# Reading a minibinder interface on a diphthamide synthase domain

The target is a diphthamide synthase domain-containing protein from Bacteroidota: MRKHKTYFNWSSGKDSALALYHLLKDEHFSVDELITTVNSHYNRVSMHGLRKELLLAQTNAIDIPVSLIELPEMPSMEVYEQKMNETVSRLKNDGFTHSAFGDIFLEDLRDYRDKQLAEVNVTSVYPLWKRNTKELLNEFLDLGFKP

The starting design is a 73-residue minibinder: GSSVFSDEEMERLVRIALRELKRTGEIPPDEEPTPRTALRYLREMYRHYQEEGDVSKPDFYFKLAEFLRRKLQ

Here is the predicted structure of the unmutated complex.
Amino acid sequence: MRKHKTYFNWSSGKDSALALYHLLKDEHFSVDELITTVNSHYNRVSMHGLRKELLLAQTNAIDIPVSLIELPEMPSMEVYEQKMNETVSRLKNDGFTHSAFGDIFLEDLRDYRDKQLAEVNVTSVYPLWKRNTKELLNEFLDLGFKP
Amino acid sequence: GSSVFSDEEMERLVRIALRELKRTGEIPPDEEPTPRTALRYLREMYRHYQEEGDVSKPDFYFKLAEFLRRKLQ
């Protein structure tokens, strides 16, 4: 059975680490790439923090490539859209069909994102959706992640 | 590019985002943001999440901020 080729959209905080952990254990998905945004001015500082959180999430999964979306601090809409479209087009050309998120976010924001991805035939995945927040925090601590 | 959402839907999303920012303490609960201060708050959230390497939240806040900016012109 072919696994869903999935890229993971990094988000700050506990949710990304937990979502990635669960996704890596799910036999239906192959998490082949992580993407993150970086401010070109603070690139080095952002990568240090990201590397630390990835190390915590990757205790059971080694060497997932990380790709950077480099953006100016306040880009024009044209620059922003160009950068995002280039990234998604490259991912689709690489065979990715699924885009995973760690967010347990507002329903309306999820709908917004799902509709945008559906226009380019990419399926969104939310490993932590409908999970209890207290349960997730306890699991996070039980797995040895630090707040 | 073409928008998936109408102006009315974008206005609703701005209101939802501002309500969430009040709930989390990013906006004082007693404040009634003007369109210009709302634009500032949304841009601050964009920068905050971008600096943390987040992918999805900056996209949302950036596009809501650009929607407000166009209406203020």

The site has a strand-and-loop region around target Asn9 to Ser12 and Ile35 to Thr37, which meets the binder's turn into helix 3. On one side, binder helices 2 and 3 reach target Pro72 to Tyr80. On the other, binder helices 1 and 3 and the N-terminal loop face a stretch rich in charged residues, from target Asp103 to Glu119.

All structures and effects here are computed, and none has been confirmed by experiment. Each mutant is compared with the current lead, initially the starting design.

## 1. Arg12Asn/Arg43Met/Glu52Pro/Phe62Ser

What is the binding consequence of Arg12Asn/Arg43Met/Glu52Pro/Phe62Ser?

Prediction: Decline, and a steep one.

In the lead, binder Arg12 forms a salt bridge with target Asp108, Arg43 rests on target Met74, and Phe62 lies against target Pro75, Met77 and Tyr80. Binder Glu52 only grazes the site. The mutant cannot be placed reliably. Losing a charge pair and an aromatic ring could each hurt, as could proline in helix 2, but the effects cannot be separated.

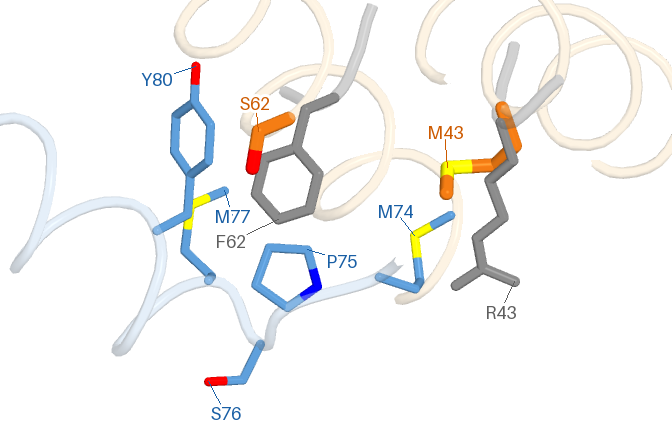
Phe62Ser and Arg43Met, overlaid on the earlier pose near target Met74, Pro75, Met77 and Tyr80, with old side chains grey, new ones orange and target residues blue. The close-ups each come from a single predicted structure, whose polar contacts are dashed; the discussion ignores those that don't recur across predictions.

## 2. Arg43Leu/Tyr46Trp/Arg47Lys/Gln50Arg

What is the likely effect of Arg43Leu/Tyr46Trp/Arg47Lys/Gln50Arg?

Prediction: Likely a loss in binding.

These helix 2 residues all face the target loop from Pro72 to Pro75. Binder Arg43, Tyr46 and Arg47 gather around target Met74, Arg47 pairs with target Glu73, and Gln50 hydrogen-bonds to the backbone of target Pro72. No dependable pose emerges, perhaps because reshaping the whole face spoils its fit.

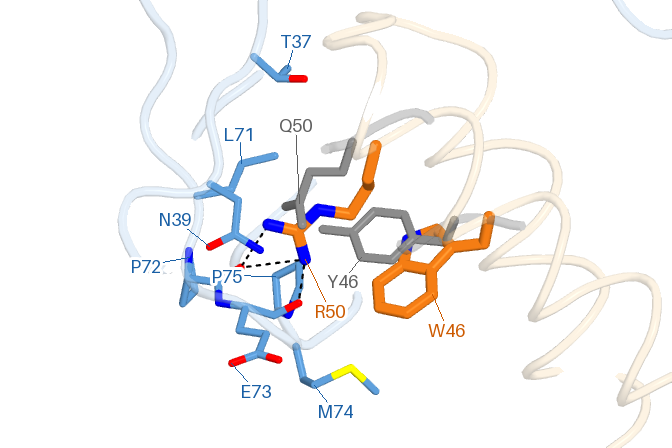
Gln50Arg and Tyr46Trp beside target Leu71 to Pro75.

## 3. Ile16Met/Gly53Leu

Would you expect Ile16Met/Gly53Leu to destabilise the complex?

Prediction: Yes, it is likely to be greatly destabilised.

Binder Ile16 touches target Asp108, while Gly53 uses its backbone to hydrogen-bond with target Thr36 and Thr37. The mutant's position is uncertain. Glycine permits close approaches and backbone angles that leucine disfavours, making Gly53Leu a reasonable suspect, though it is not tested alone.

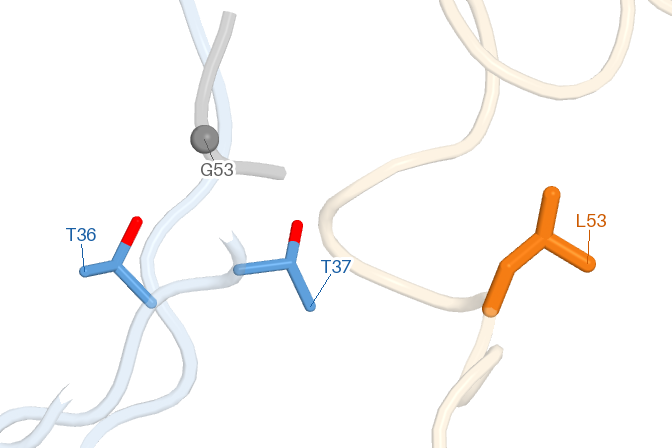
Gly53Leu, overlaid on the earlier pose beside target Thr36 and Thr37.

## 4. Arg47Tyr

If Arg47Tyr were made, would binding suffer?

Prediction: Yes, binding would be expected to suffer.

Binder Arg47 lies along target Glu73 and Met74 and forms a salt bridge with the glutamate. Tyrosine offers a surface for packing but no positive charge, which may explain why the model finds no convincing pose.

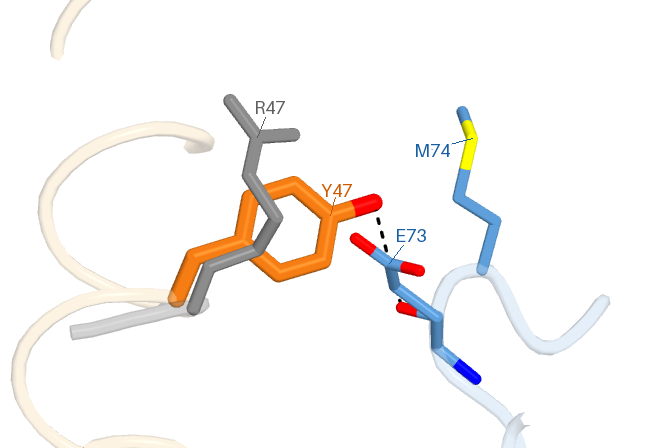
Arg47Tyr beside target Glu73 and Met74.

## 5. Lys57Leu

What is the verdict on Lys57Leu?

Prediction: Unfavourable, with much weaker modelled binding.

Binder Lys57, in helix 3, pairs with target Asp103 and leans on target Phe105. Leucine cannot make that salt bridge, and the mutant has no trustworthy pose. The starting design appears to depend on the charge pair.

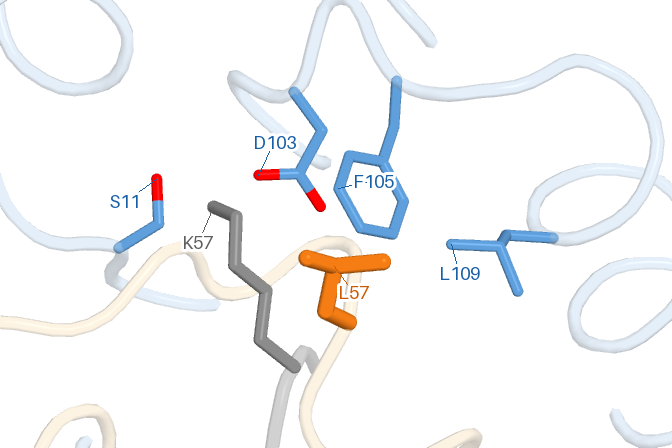
Lys57Leu, overlaid on the earlier pose near target Asp103, Phe105 and Leu109.

## 6. Arg12Ala/Lys57Arg

What does Arg12Ala/Lys57Arg do to affinity?

Prediction: It lowers the computed affinity.

Binder Arg57 preserves the salt bridge to target Asp103 but not the packing on Phe105, and Ala12 gives up the bridge to target Asp108. Binder Asp59 gains a hydrogen bond to target Tyr112, while Val55 loses its backbone bond to target Trp10. Keeping the charge at position 57 is not enough in this combination.

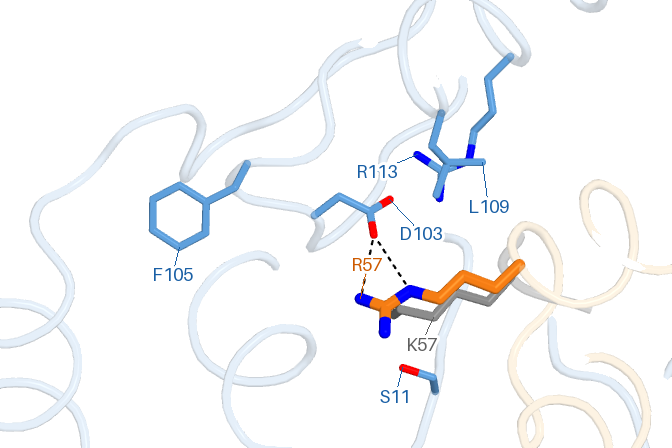
Lys57Arg near target Asp103, Phe105 and Arg113.

## 7. Arg12Lys/Val55Ala/Asp59Phe/Glu66Pro

Which word sums up binding after Arg12Lys/Val55Ala/Asp59Phe/Glu66Pro?

Prediction: Decline.

Lysine keeps the charge at binder position 12, but alanine trims Val55, which sits against target Asn9, Ile35 and Thr36. Phenylalanine cannot replace the side-chain hydrogen bond from binder Asp59 to target Tyr80, and proline may bend helix 3 where Glu66 meets target Met77. With no reliable pose, these remain possible causes only.

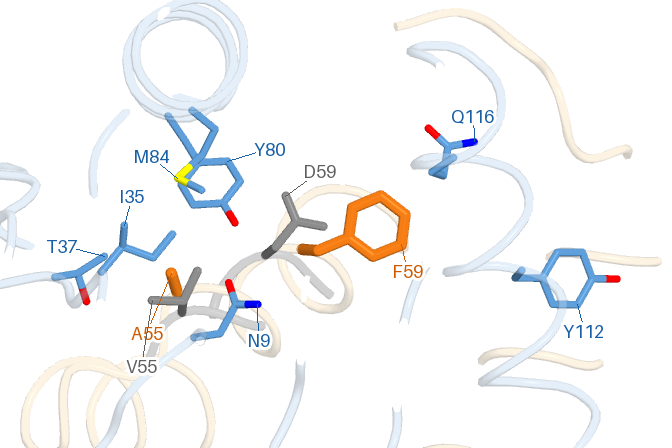
Val55Ala and Asp59Phe near target Asn9, Ile35, Thr37, Tyr80 and Tyr112.

## 8. Val4Ile/Ser56Gly

What is Val4Ile/Ser56Gly likely to do?

Prediction: Likely a gain in binding.

Binder Ile4 keeps valine's contacts with target Lys115 and Glu119 and also reaches Gln116. Gly56 gives up serine's hydrogen bonds to target Asp103 and Arg113. Nearby, the backbones of binder Glu52 and Gly53 gain bonds to target Ser12 and Thr37 respectively, although Val55 loses its bond to target Trp10. Glycine may let the turn settle differently, but either mutation could be responsible. Both pass into the current lead.

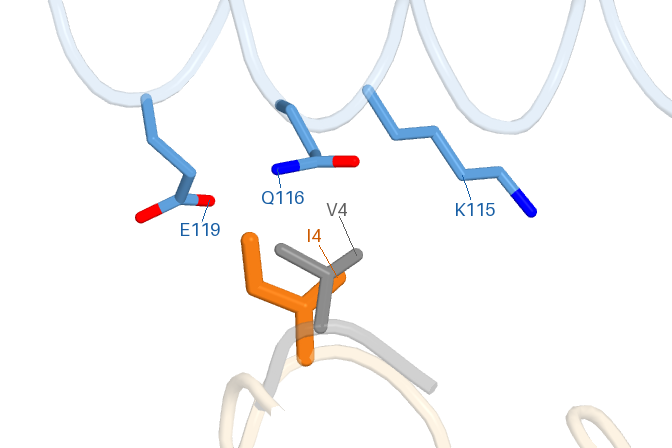
Val4Ile beside target Lys115, Gln116 and Glu119.

## 9. Lys57Leu

Would Lys57Leu destabilise the complex of the current lead?

Prediction: Yes, the complex is likely to be much less stable.

The salt bridge to target Asp103 disappears, and binder Leu57 merely brushes target Asp103, Leu109 and Arg113. Binder Ile4 also loses target Gln116, and Lys63 loses target Tyr112. In this background, leucine seems to offer little in exchange for the charge.

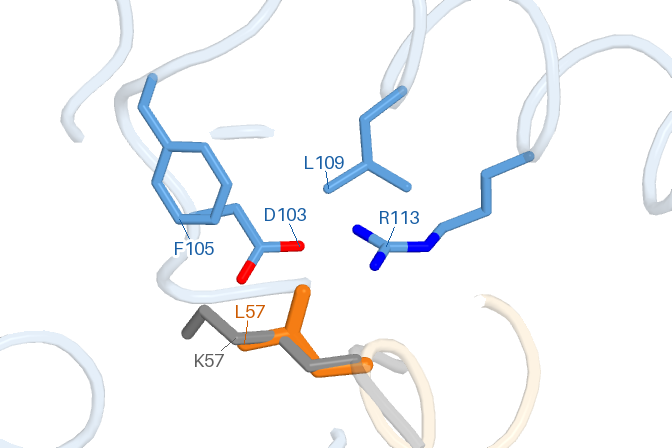
Lys57Leu near target Asp103, Phe105, Leu109 and Arg113.

## 10. Ile16Ala

Would binding suffer with Ile16Ala?

Prediction: Yes, modelled binding would weaken.

Binder Ala16 still touches target Asp108, so the changes lie elsewhere. Binder Leu13 leaves target Tyr112, Arg47 stops packing against target Glu73, and Glu52 loses a bond to target Ser12. New polar contacts appear, including a salt bridge from binder Asp54 to target Arg113. This mixed exchange does not clearly explain the loss.

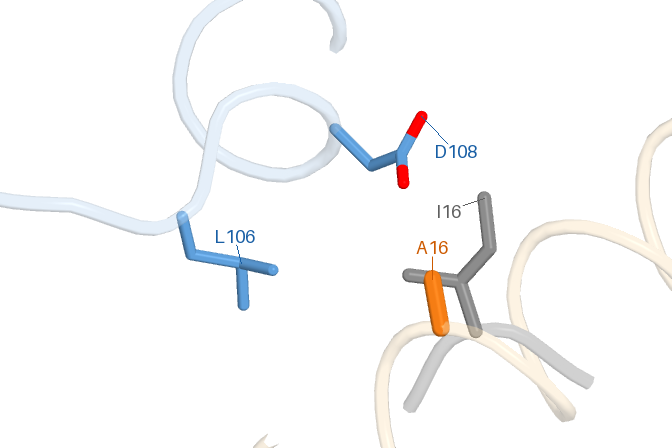
Ile16Ala beside target Leu106 and Asp108.

## 11. Ile16Ala/Lys57Leu

What is the verdict on Ile16Ala/Lys57Leu?

Prediction: Unfavourable, with weaker computed binding.

Binder Ala16 stays on target Asp108, and Leu57 trades the Asp103 salt bridge for a hydrophobic contact with target Leu109. Binder Glu9 gains a bridge to target Lys115, while Leu13 and Lys63 lose target Tyr112. The drop is milder than with Lys57Leu alone, suggesting that these positions influence each other.

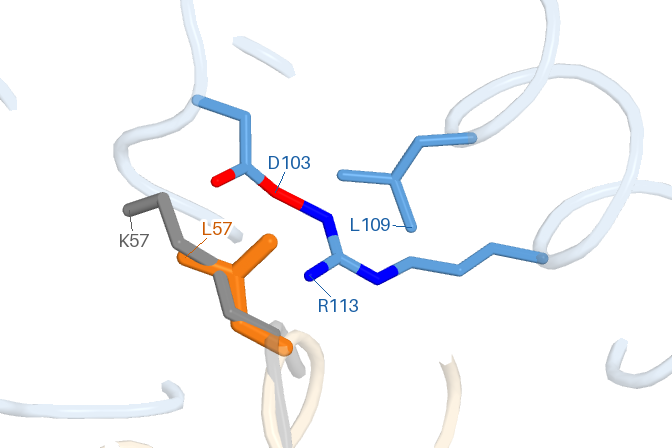
Lys57Leu near target Asp103, Leu109 and Arg113.

## 12. Arg43Tyr

What does Arg43Tyr do to affinity for the target?

Prediction: It sharply lowers the expected affinity.

Binder Arg43 rests on target Met74 without forming a salt bridge. A ring might seem a good partner for methionine, yet the mutant cannot be docked with confidence. Arginine's flexibility or charge may matter, but the contacts do not account for so large a loss.

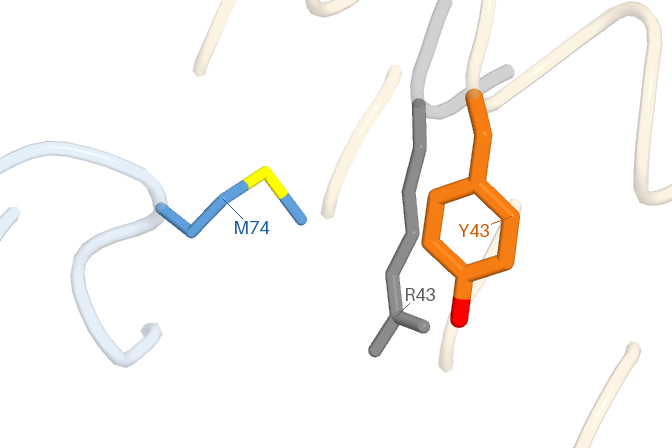
Arg43Tyr beside target Met74.

## 13. Pro58Phe

What follows for binding from Pro58Phe?

Prediction: Improvement.

Binder Pro58 scarcely reaches target Tyr80, whereas phenylalanine nestles against target Leu71, Pro75 and Tyr80. Binder Gln50 gains a bond to the backbone of target Leu71, although Tyr46 loses target Pro75. The ring probably covers hydrophobic surface that proline leaves unused. This single mutation joins the current lead.

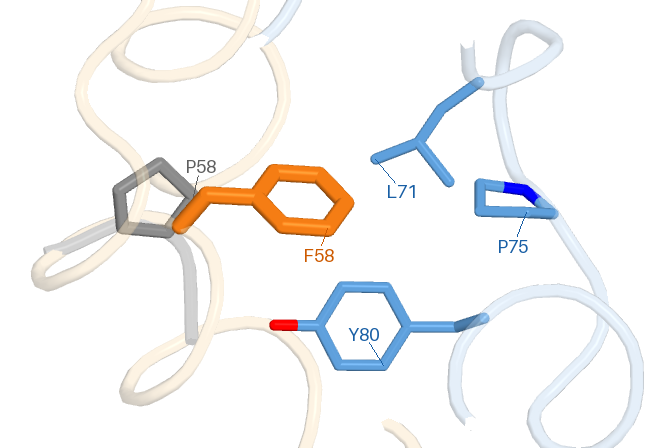
Pro58Phe beside target Leu71, Pro75 and Tyr80.

## 14. Ile16Ala

What is the likely effect of Ile16Ala with Phe58 present?

Prediction: Likely no real change in binding.

Binder Ala16 again keeps target Asp108, now joined by Leu13, while Arg43 and Tyr46 lose target Met74. The earlier penalty is gone, perhaps because Phe58 makes the complex less reliant on helix 1. The current lead stays as it is.

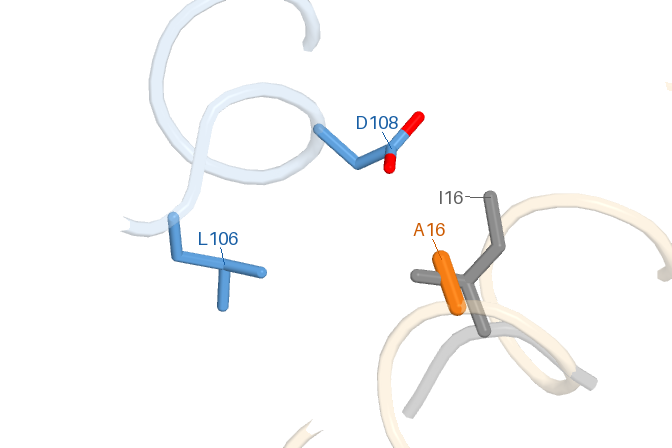
Ile16Ala near target Leu106 and Asp108.

## 15. Ile16Ala/Glu51Arg/Val55Ile/Lys57Leu

Would you expect Ile16Ala/Glu51Arg/Val55Ile/Lys57Leu to destabilise the complex?

Prediction: No, the complex is likely stabilised.

Binder Ile55 keeps valine's contacts with target Ile35, Thr37, Ile69 and Met84, and exchanges Thr36 for Asn9. Ala16 remains on target Asp108, and position 51 makes no lasting contact with either side chain. Leu57 again forfeits the Asp103 salt bridge, while the backbone of binder Gly56 gains a bond to target Arg113.

Fuller packing by Ile55 and Phe58 may make the salt bridge dispensable, but no mutation here can take the credit alone. All four enter the current lead.

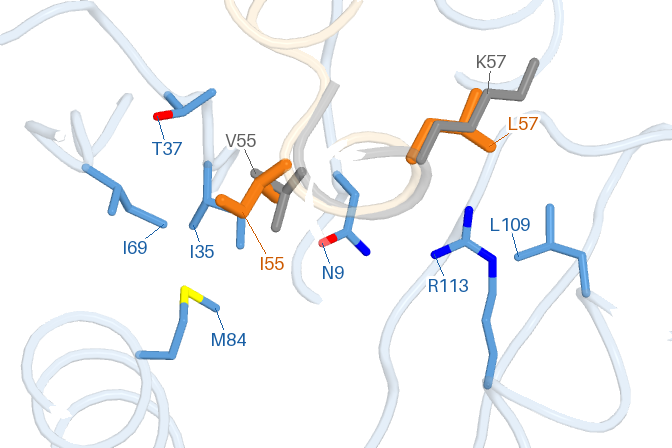
Val55Ile and Lys57Leu near target Asn9, Ile35, Ile69, Met84, Leu109 and Arg113.

## 16. Gly1His/Ile4Ala/Phe5Asp/Gly56Trp

If Gly1His/Ile4Ala/Phe5Asp/Gly56Trp were made, would binding suffer?

Prediction: Yes, binding would be expected to suffer badly.

The binder's N-terminal loop lets go. Ile4 and Phe5 cover target Tyr112, Lys115 and Glu119 in the lead, but His1, Ala4 and Asp5 make no steady contact. Binder Trp56 hydrogen-bonds to target Asn9 and presses against Met84, Phe101, Arg113 and Leu117, while Ile55 loses target Ile35. The detached loop, crowding by tryptophan, or both could explain the loss.

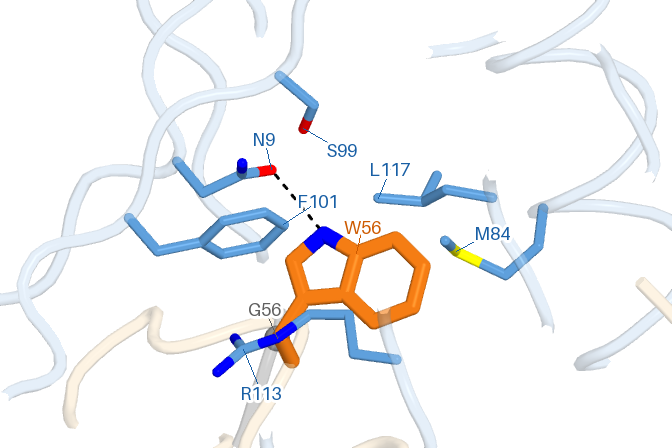
Gly56Trp among target Asn9, Met84, Phe101, Arg113 and Leu117.

## The resulting design

Mutant 15 is the best overall, with a confidently modelled interface and far better predicted binding than the start. It carries Val4Ile/Ile16Ala/Glu51Arg/Val55Ile/Ser56Gly/Lys57Leu/Pro58Phe.

Its sequence is: GSSIFSDEEMERLVRAALRELKRTGEIPPDEEPTPRTALRYLREMYRHYQREGDIGLFDFYFKLAEFLRRKLQ

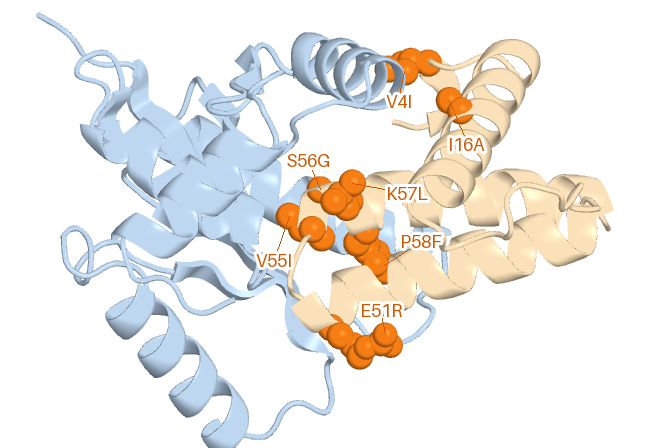
The whole final complex, with the target pale blue, the binder pale orange and side chains that differ from the start as orange spheres.

## What does this target want from a binder?

The predictions favour a hydrophobic face on binder helix 3. The clearest evidence is for an aromatic ring at position 58, against target Leu71, Pro75 and Tyr80. The best design also has a branched aliphatic residue at 55, phenylalanines at 60 and 62, and Asp59 hydrogen-bonded to target Tyr80 and Tyr112.

They also favour glycines at binder positions 53 and 56, whose backbones bond to the target, and sizeable hydrophobic residues at 4 and 5 against target Lys115, although these are changed only in combinations. On helix 2, arginine is preferred to tyrosine at both 43 and 47.

Bulk at 53 or 56, new prolines in helices and a stripped N-terminal loop all appear in mutants with weaker predicted binding and are best avoided. Positions 16 and 57 depend on context: alanine at 16 is tolerated once Phe58 is present, and the positive charge at 57 is worth keeping unless the surrounding packing resembles that of the best design.